# Reading a minibinder interface on a MarR-type protein

The target is a bacterial protein containing a MarR-type helix-turn-helix domain. Its binding site is mostly helical, mixing nonpolar and charged side chains, and faces helices 3 and 4 of a 94-residue minibinder. All structures and binding outcomes here are computed predictions, not laboratory measurements.

Target sequence: MDTVENRSPFEHHVFLGILRVAETFTRSLTDMLRPFRLTLCQYSVLQALRDTETDGLKCREVGDQLISRDPDITRLLDRLEGRGFISRRREGVDRRVVRAHITAQGLDLLTTIDECVRDLHARCLGHLGHRELTTFSALLKATVEPS

Starting binder: SERAAVRAQMDELRRALDAGDDDEASRRMDALLDRLLRIVDASRDESPRARQFRTVVRSFSRLHRIYADGSEEGRARRRANARLHLIALEDLLA

Predicted structure:
């Protein structure tokens, strides 16, 4: 009797390849952030606050921006404020609402990091042409979104 | 060595910032940036660490120039900018 192969060793290899790429890129980004004494989570918070610079974010909404559910979001914000990258203020008619705002120093930090991130993206993906990256992006989207 | 000279200048700047000696800190920032820019402009090292070092130096310099308005606010931003970039540069030179 012939051995029946699993129907998709190719799907298995693609799945593992994606996991390896994700691990490699996460490590590369984490390593790039190390000189700035910044975790990925802190970096994500600063980016989110830059995107809402004028209005800021309610502190309770900051956790919703994070992929991982960091149970110590208050400590994370305390550390960023202690380094001068954010400020927190009570705003609006409900004085119990505290909003976080990125500071000018936080924006200066992100300016430097953005330049390093562009270099990182070029090292990780710059050997792929525009057509290849366009195809790759579409395939990644198809992988995670319902068809 | 060039690396030792840079580290000495970084230490001098950090000490001036910590002491609150703003005039000394300003002189030390200018001297450090002049040396760093000369180093990165002459370097042909394209390793990831060297590329990041160059990027950090050029960003430090650019932000320093932006705050060259003579105001106390501008000088305070320069000091904050220096502290930010010293942290990164110390790691990259380790």
């Amino acid at each position: 009797m012939d051995t029946v192969e699993n129907r998709s060793p190719f799907e298995h290899h693609v799945f593992l390849g994606i996991l390896r790429v994700a691990e490699t890129f996460t490590r590369s980004l984490t390593d790039m952030l190390r000189p700035f004494r910044l975790t990925l989570c802190q970096y994500s918070v600063l980016q989110a606050l830059r995107d809402t610079e004028t209005d800021g974010l309610k502190c309770r909404e900051v956790g919703d921006q994070l992929i991982s559910r960091d149970p110590d979001i208050t400590r994370l914000l305390d550390r960023l404020e202690g380094r001068g990258f954010i400020s927190r203020r009570r705003e609006g008619v409900d004085r119990r609402v505290v909003r976080a705002h990125i500071t000018a120093q936080g924006l200066d930090l992100l300016t430097t990091i953005d330049e390093c991130v562009r270099d990182l993206h070029a090292r990780c993906l710059g050997h792929l042409g525009h057509r290849e990256l366009t195809t790759f992006s579409a395939l990644l989207k198809a992988t995670v979104e319902p068809s | 060595s060039e690396r030792a000279a840079v580290r000495a200048q970084m230490d001098e700047l950090r000490r001036a910032l910590d002491a609150g000696d703003d005039d000394e800190a300003s002189r030390r920032m200018d001297a450090l940036l002049d040396r760093l820019l000369r180093i990165v402009d002459a370097s042909r090292d394209e390793s990831p660490r060297a590329r990041q070092f160059r990027t950090v130096v050029r960003s430090f310099s650019r932000l320093h120039r932006i705050y060259a308005d003579g105001s106390e606010e501008g000088r305070a931003r320069r000091r904050a900018n220096a502290r930010l970039h010293l942290i990164a540069l110390e790691d990259l030179l380790a």

Every edit is to the binder, made on the running best and judged against it.

## Helices 3 and 4 along the site

Problem: In round 1, is p.Gln52Ser a threat to predicted binding?

Solution: Yes, binding is predicted to worsen. Gln52, on helix 3, hydrogen-bonds to the target's Met32 backbone and rests against Cys116. Serine, probably too short, only grazes Met32. The binder shifts, and its Arg51 loses a salt bridge to target Asp119.

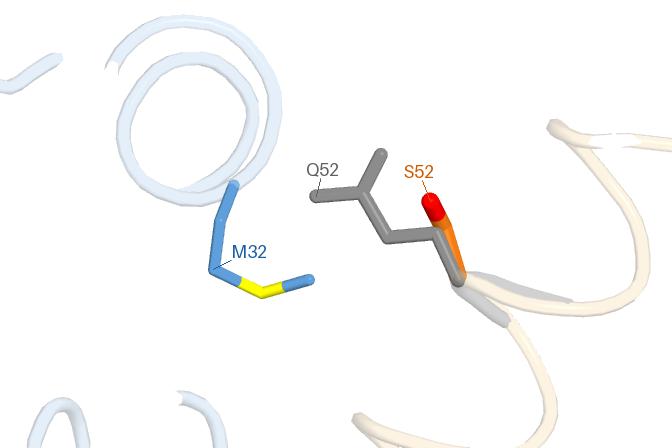
p.Gln52Ser near target Met32, with the old binder laid onto the new pose (old side chain gray, new orange, target residues blue). In every panel, a dashed line is a polar contact in that particular model; the description keeps to bonds found in a majority of the models.

Problem: Round 2's variant, p.Gln52Tyr with p.Arg77His, is modelled to bind like the running best. True or false?

Solution: False; predicted binding is far worse. The edits replace the Met32 bonding partner and helix 4's salt-bridge partner for target Asp108. No reliable pose emerges, and neither edit can be singled out.

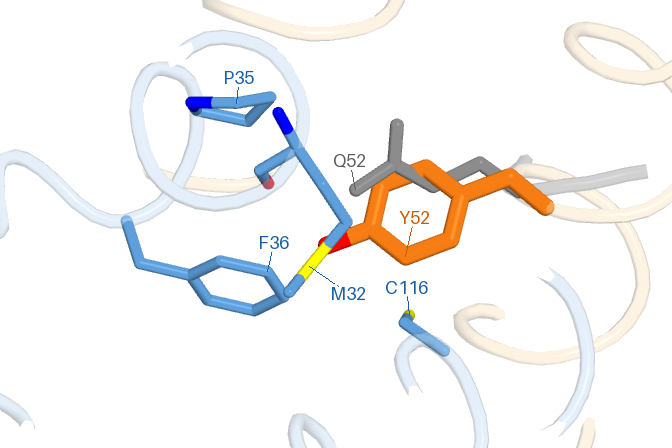
p.Gln52Tyr overlaid on the earlier pose, near target Met32, Pro35, Phe36 and Cys116.

Problem: What does round 3's p.Leu84Arg do to predicted affinity?

Solution: It lowers it greatly, leaving the pose uncertain. Leu84, on helix 4, nestles against target Phe85 and Leu109, a greasy patch that probably cannot accommodate a charge.

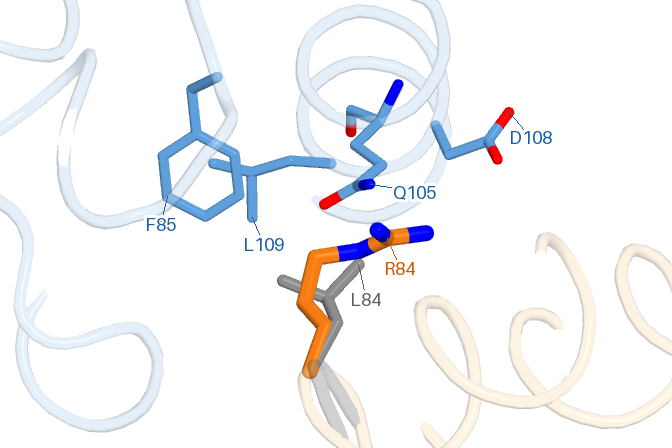
p.Leu84Arg overlaid on the earlier pose, near target Phe85, Gln105, Asp108 and Leu109.

Problem: Would round 4's p.Ser59Gln with p.Ala88Pro compromise the modelled hold?

Solution: Yes, the predicted hold is far weaker, with no dependable pose. Ser59 hydrogen-bonds to target Thr112, while Ala88 touches target Pro35 and Phe36. Glutamine may crowd its site, or proline may disrupt helix 4.

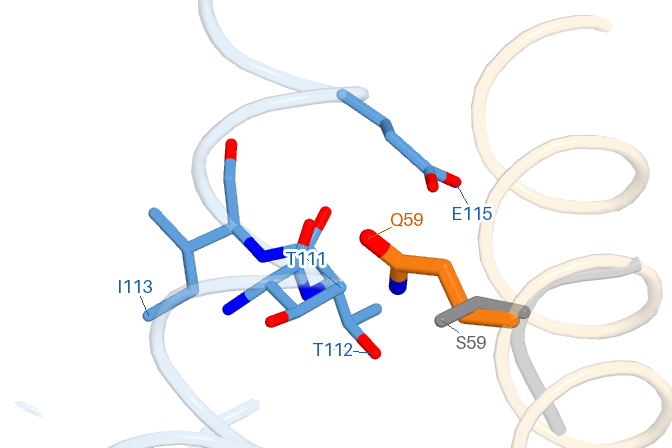
p.Ser59Gln overlaid on the earlier pose, near target Thr111, Thr112, Ile113 and Glu115.

Problem: Is round 5's variant, p.Thr55Leu with p.Arg62Leu, expected to bind worse?

Solution: Yes, far worse in the prediction, and its placement is unresolved. On helix 3, Thr55 lies against target Glu115 and Cys116, and Arg62 pairs with Glu115. Leucine cannot make that salt bridge, though either edit could be responsible.

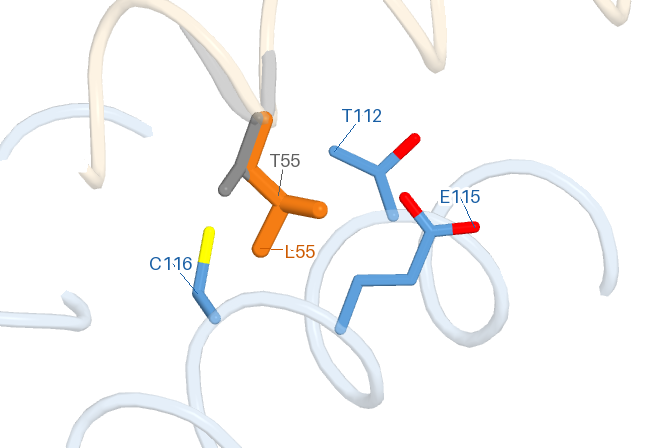
p.Thr55Leu overlaid on the earlier pose, near target Thr112, Glu115 and Cys116.

Problem: Should round 6's p.Arg62Met with p.Leu63Met raise concern about predicted binding?

Solution: Yes, computed binding drops steeply, without a trustworthy pose. Leu63 originally leans on target Asp108, and methionine is a mild substitute. Losing Arg62's charge beside Glu115 is the likelier cause, but is never tested alone.

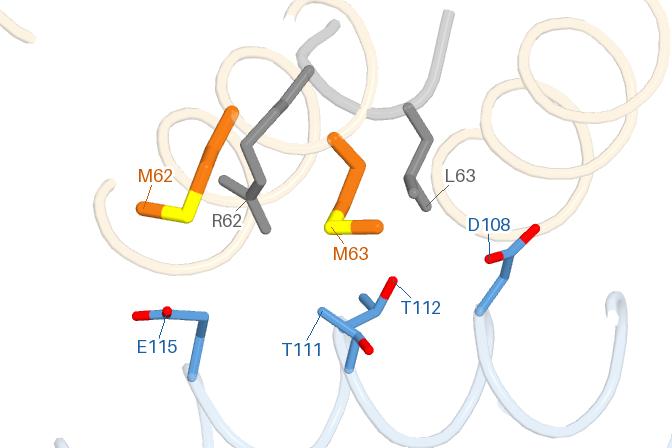
p.Leu63Met and p.Arg62Met near target Asp108, Thr111, Thr112 and Glu115.

## The acidic stretch from Asp108 to Asp119

Problem: Round 7's p.Arg51Asp with p.Tyr67Gly leaves predicted binding about equal. True or false?

Solution: False; the variant is predicted to bind worse. At opposite ends of helix 3, Arg51 pairs with target Asp119 and Tyr67 hydrogen-bonds to target Asp108. Neither replacement keeps a stable contact, and the binder shifts, plausibly because both anchors are gone.

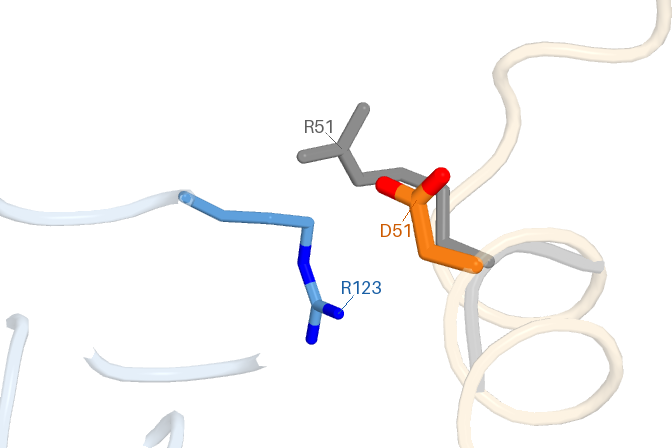
p.Arg51Asp near target Arg123, with the old binder laid onto the new pose.

Problem: How does round 8's p.Thr55Gln affect predicted affinity?

Solution: It reduces it sharply. Glutamine leaves threonine's place against target Glu115 and Cys116 and meets Asp119. In the shifted pose, the binder's links to Asp119 through Arg51, Met32 through Gln52 and Thr112 through Ser59 all break. A long polar side chain seems to fit poorly here.

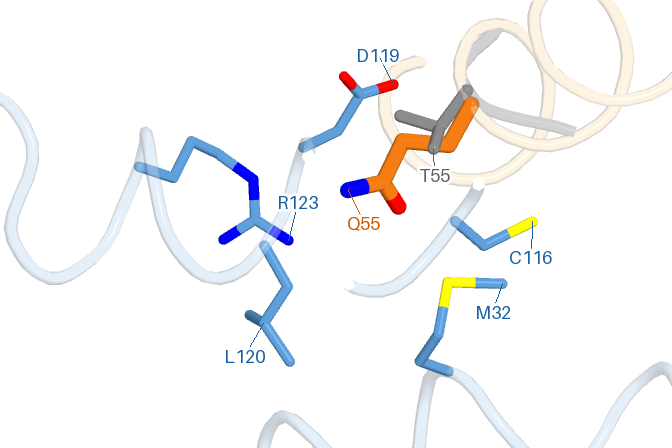
p.Thr55Gln near target Met32, Cys116, Asp119, Leu120 and Arg123, with the old binder laid onto the new pose.

Problem: Would round 9's p.Arg51Leu with p.Tyr67Glu loosen the modelled grip?

Solution: Yes, the predicted grip is much weaker, and no convincing pose forms. Leucine cannot pair with target Asp119, and glutamate may repel tyrosine's former partner, Asp108. Their separate effects are unknown.

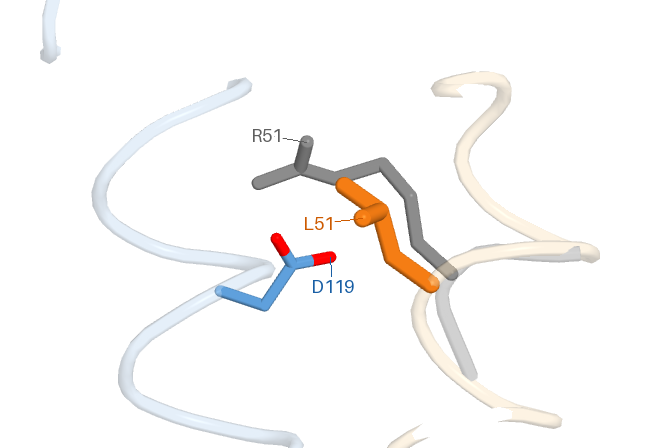
p.Arg51Leu overlaid on the earlier pose, near target Asp119.

Problem: Is round 10's p.Tyr67His variant expected to bind worse?

Solution: No, it is predicted to bind better and becomes the running best. Histidine keeps the hydrogen bond to target Asp108, though not tyrosine's packing. Binder Asn81 now also bonds to Asp108, perhaps because the smaller ring makes room.

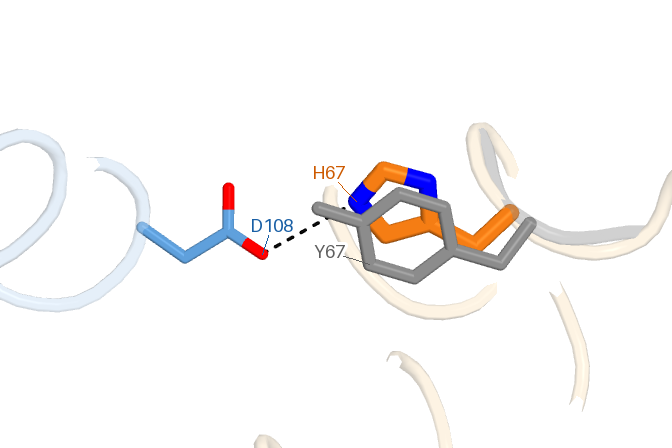
p.Tyr67His beside target Asp108.

Problem: Does round 11's p.Thr55Ile with p.Ala88Val endanger predicted binding?

Solution: No, modelled binding improves, and both edits join His67 in the running best. Ile55 keeps threonine's contacts with target Glu115 and Cys116 and adds Asp119, while Val88 still meets Pro35 and Phe36. Binder Ser59 gains a hydrogen bond to Glu115, and His85 loses one to Thr112. Isoleucine branches near the backbone as threonine does, unlike leucine or glutamine, which may explain its fit. Neither edit earns the credit alone.

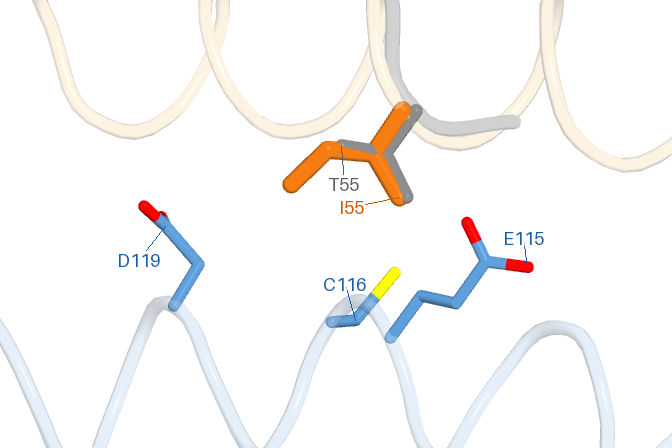
p.Thr55Ile beside target Glu115, Cys116 and Asp119.

Problem: Round 12's p.Leu63Lys variant and the running best are predicted to bind about equally. True or false?

Solution: True, the modelled binding is similar, so the running best stands. Lysine retains leucine's contact with target Asp108 and hydrogen-bonds to Thr111. Lost packing elsewhere, including binder His67 against Asp108, may offset that gain.

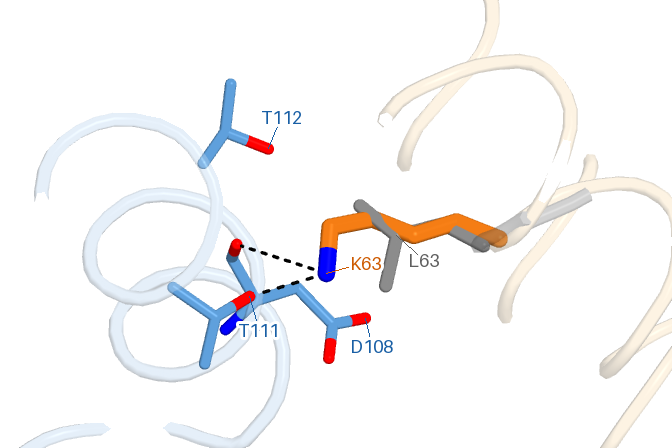
p.Leu63Lys near target Asp108, Thr111 and Thr112.

Problem: What does round 13's p.Leu63Gln do to computed affinity?

Solution: Predicted affinity holds steady, and Leu63 stays. Glutamine still touches target Asp108 and hydrogen-bonds to its backbone and to Thr112, while binder His67 and Asn81 lose packing on Asp108. Extra hydrogen bonds may bring little when those groups could otherwise bond to water.

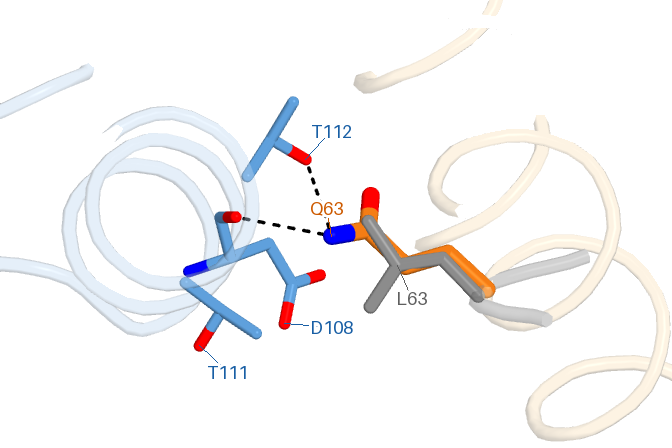
p.Leu63Gln near target Asp108, Thr111 and Thr112.

## Around Met32, Arg37 and the central helix

Problem: Would round 14's p.Ser26Gln with p.Gln52Met compromise the modelled hold?

Solution: Yes, the hold is predicted to weaken. Position 26, on helix 2, makes no lasting target contact either way. Met52 touches target Met32, Pro35, Phe36 and Cys116 but cannot make glutamine's backbone hydrogen bond. That loss is the likely cause, although the edits are not separated.

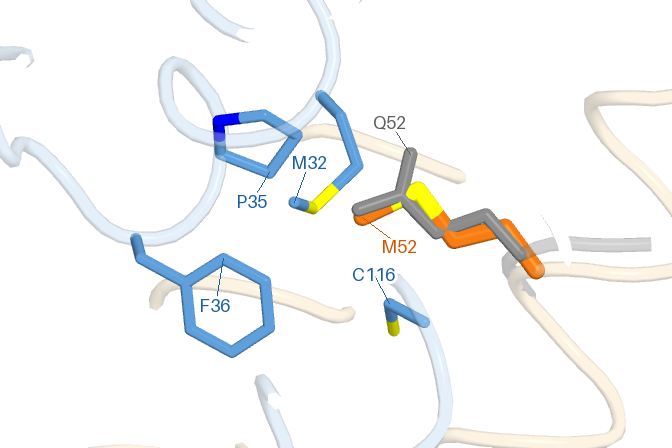
p.Gln52Met among target Met32, Pro35, Phe36 and Cys116.

Problem: Is round 15's p.Gln52Glu variant expected to bind worse?

Solution: Yes, predicted binding is far worse, with no credible pose. Glutamate has nearly glutamine's shape, but is charged and cannot donate a hydrogen bond. This suggests that the target's Met32 backbone needs a donor with glutamine's reach.

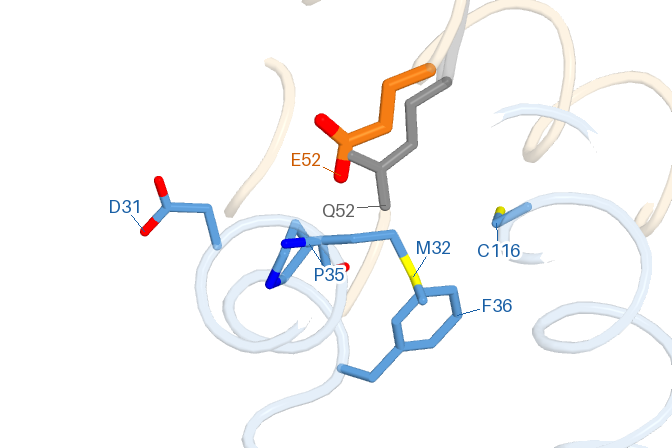
p.Gln52Glu overlaid on the earlier pose, near target Asp31, Met32, Pro35, Phe36 and Cys116.

Problem: Is round 16's p.Ile87Lys cause for worry about predicted binding?

Solution: No, computed binding barely changes, and the running best remains. Ile87, on helix 4, touches the target's loop residue Arg37, whereas lysine finds no consistent partner. This contact appears dispensable.

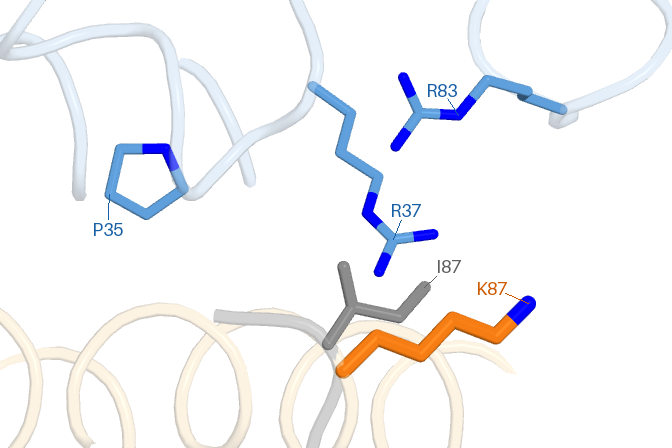
p.Ile87Lys near target Pro35, Arg37 and Arg83.

Problem: Round 17's p.Ser59Glu variant matches the running best in predicted binding. True or false?

Solution: False; it is modelled to bind worse. Serine hydrogen-bonds to target Thr112 and Glu115. Glutamate touches both without those bonds, and its charge probably repels Glu115. Binder Arg62 also loses its salt bridge there.

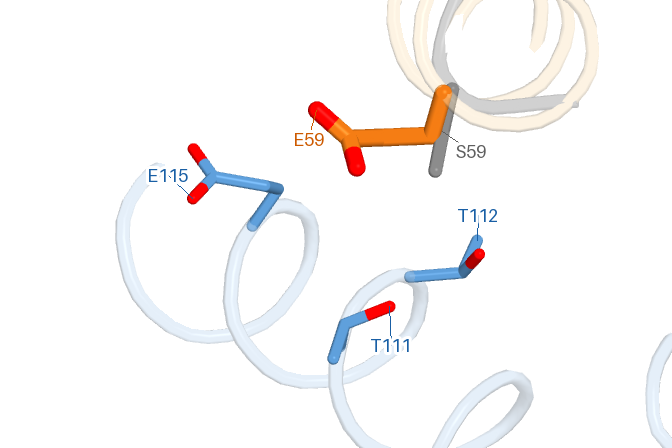
p.Ser59Glu near target Thr111, Thr112 and Glu115.

Problem: What do round 18's p.Arg77Gln and p.Leu84Met do to predicted affinity?

Solution: Computed affinity stays about level, so neither is kept. Gln77 replaces the salt bridge to target Asp108 with hydrogen bonds to Asp108 and the Ala104 backbone. Met84 keeps leucine's contact with Leu109 and also reaches Phe85. Both seem to preserve their roles, though opposing effects could cancel.

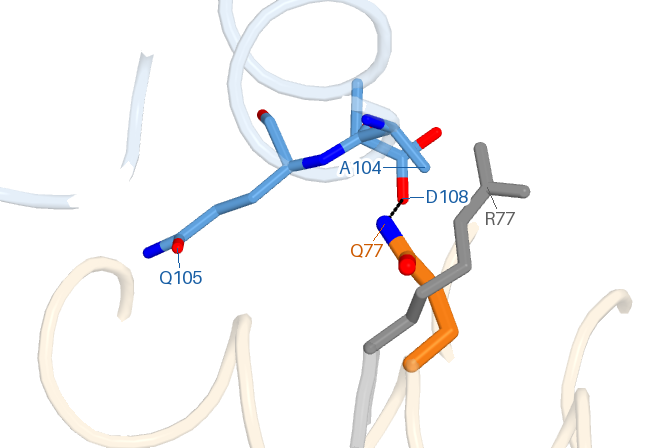
p.Arg77Gln near target Ala104, Gln105 and Asp108.

## The whole interface

The best design is round 11's, carrying p.Tyr67His, p.Thr55Ile and p.Ala88Val. It is predicted to bind far better than the starting binder, with a confidently modelled interface.

Final binder: SERAAVRAQMDELRRALDAGDDDEASRRMDALLDRLLRIVDASRDESPRARQFRIVVRSFSRLHRIHADGSEEGRARRRANARLHLIVLEDLLA

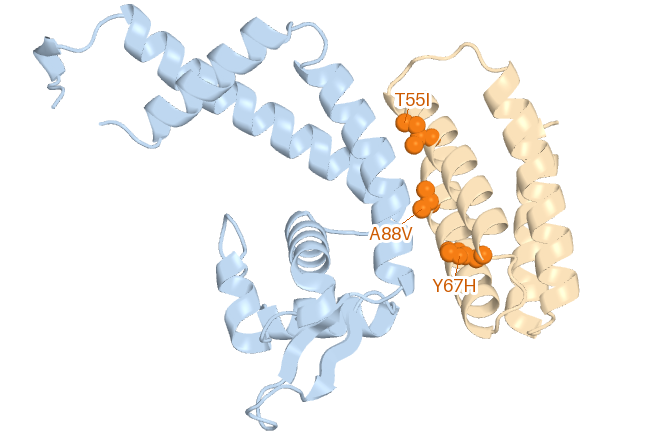
The final complex, with the target pale blue, the binder pale orange and side chains that differ from the start as orange spheres.

The predictions favor a binder that complements the target's acidic stretch. Target Asp108 suits hydrogen-bond donors: histidine at binder position 67, asparagine at 81, and arginine or possibly glutamine at 77. Arginines at 51 and 62 pair with target Asp119 and Glu115, though the evidence for keeping them comes from paired edits. Position 59 suits a small hydroxyl side chain facing Thr112 and Glu115, and 52 suits glutamine bonded to the Met32 backbone.

For packing, the predictions favor a compact, branched residue at 55 against Glu115 and Cys116, a nonpolar one at 84 against Leu109, and a small nonpolar one at 88 against Pro35 and Phe36. Position 63 tolerates lysine or glutamine, and 87 tolerates lysine. The predictions argue against acids at 52 or 59, serine at 52, glutamine at 55, arginine at 84 and, less directly, proline at 88.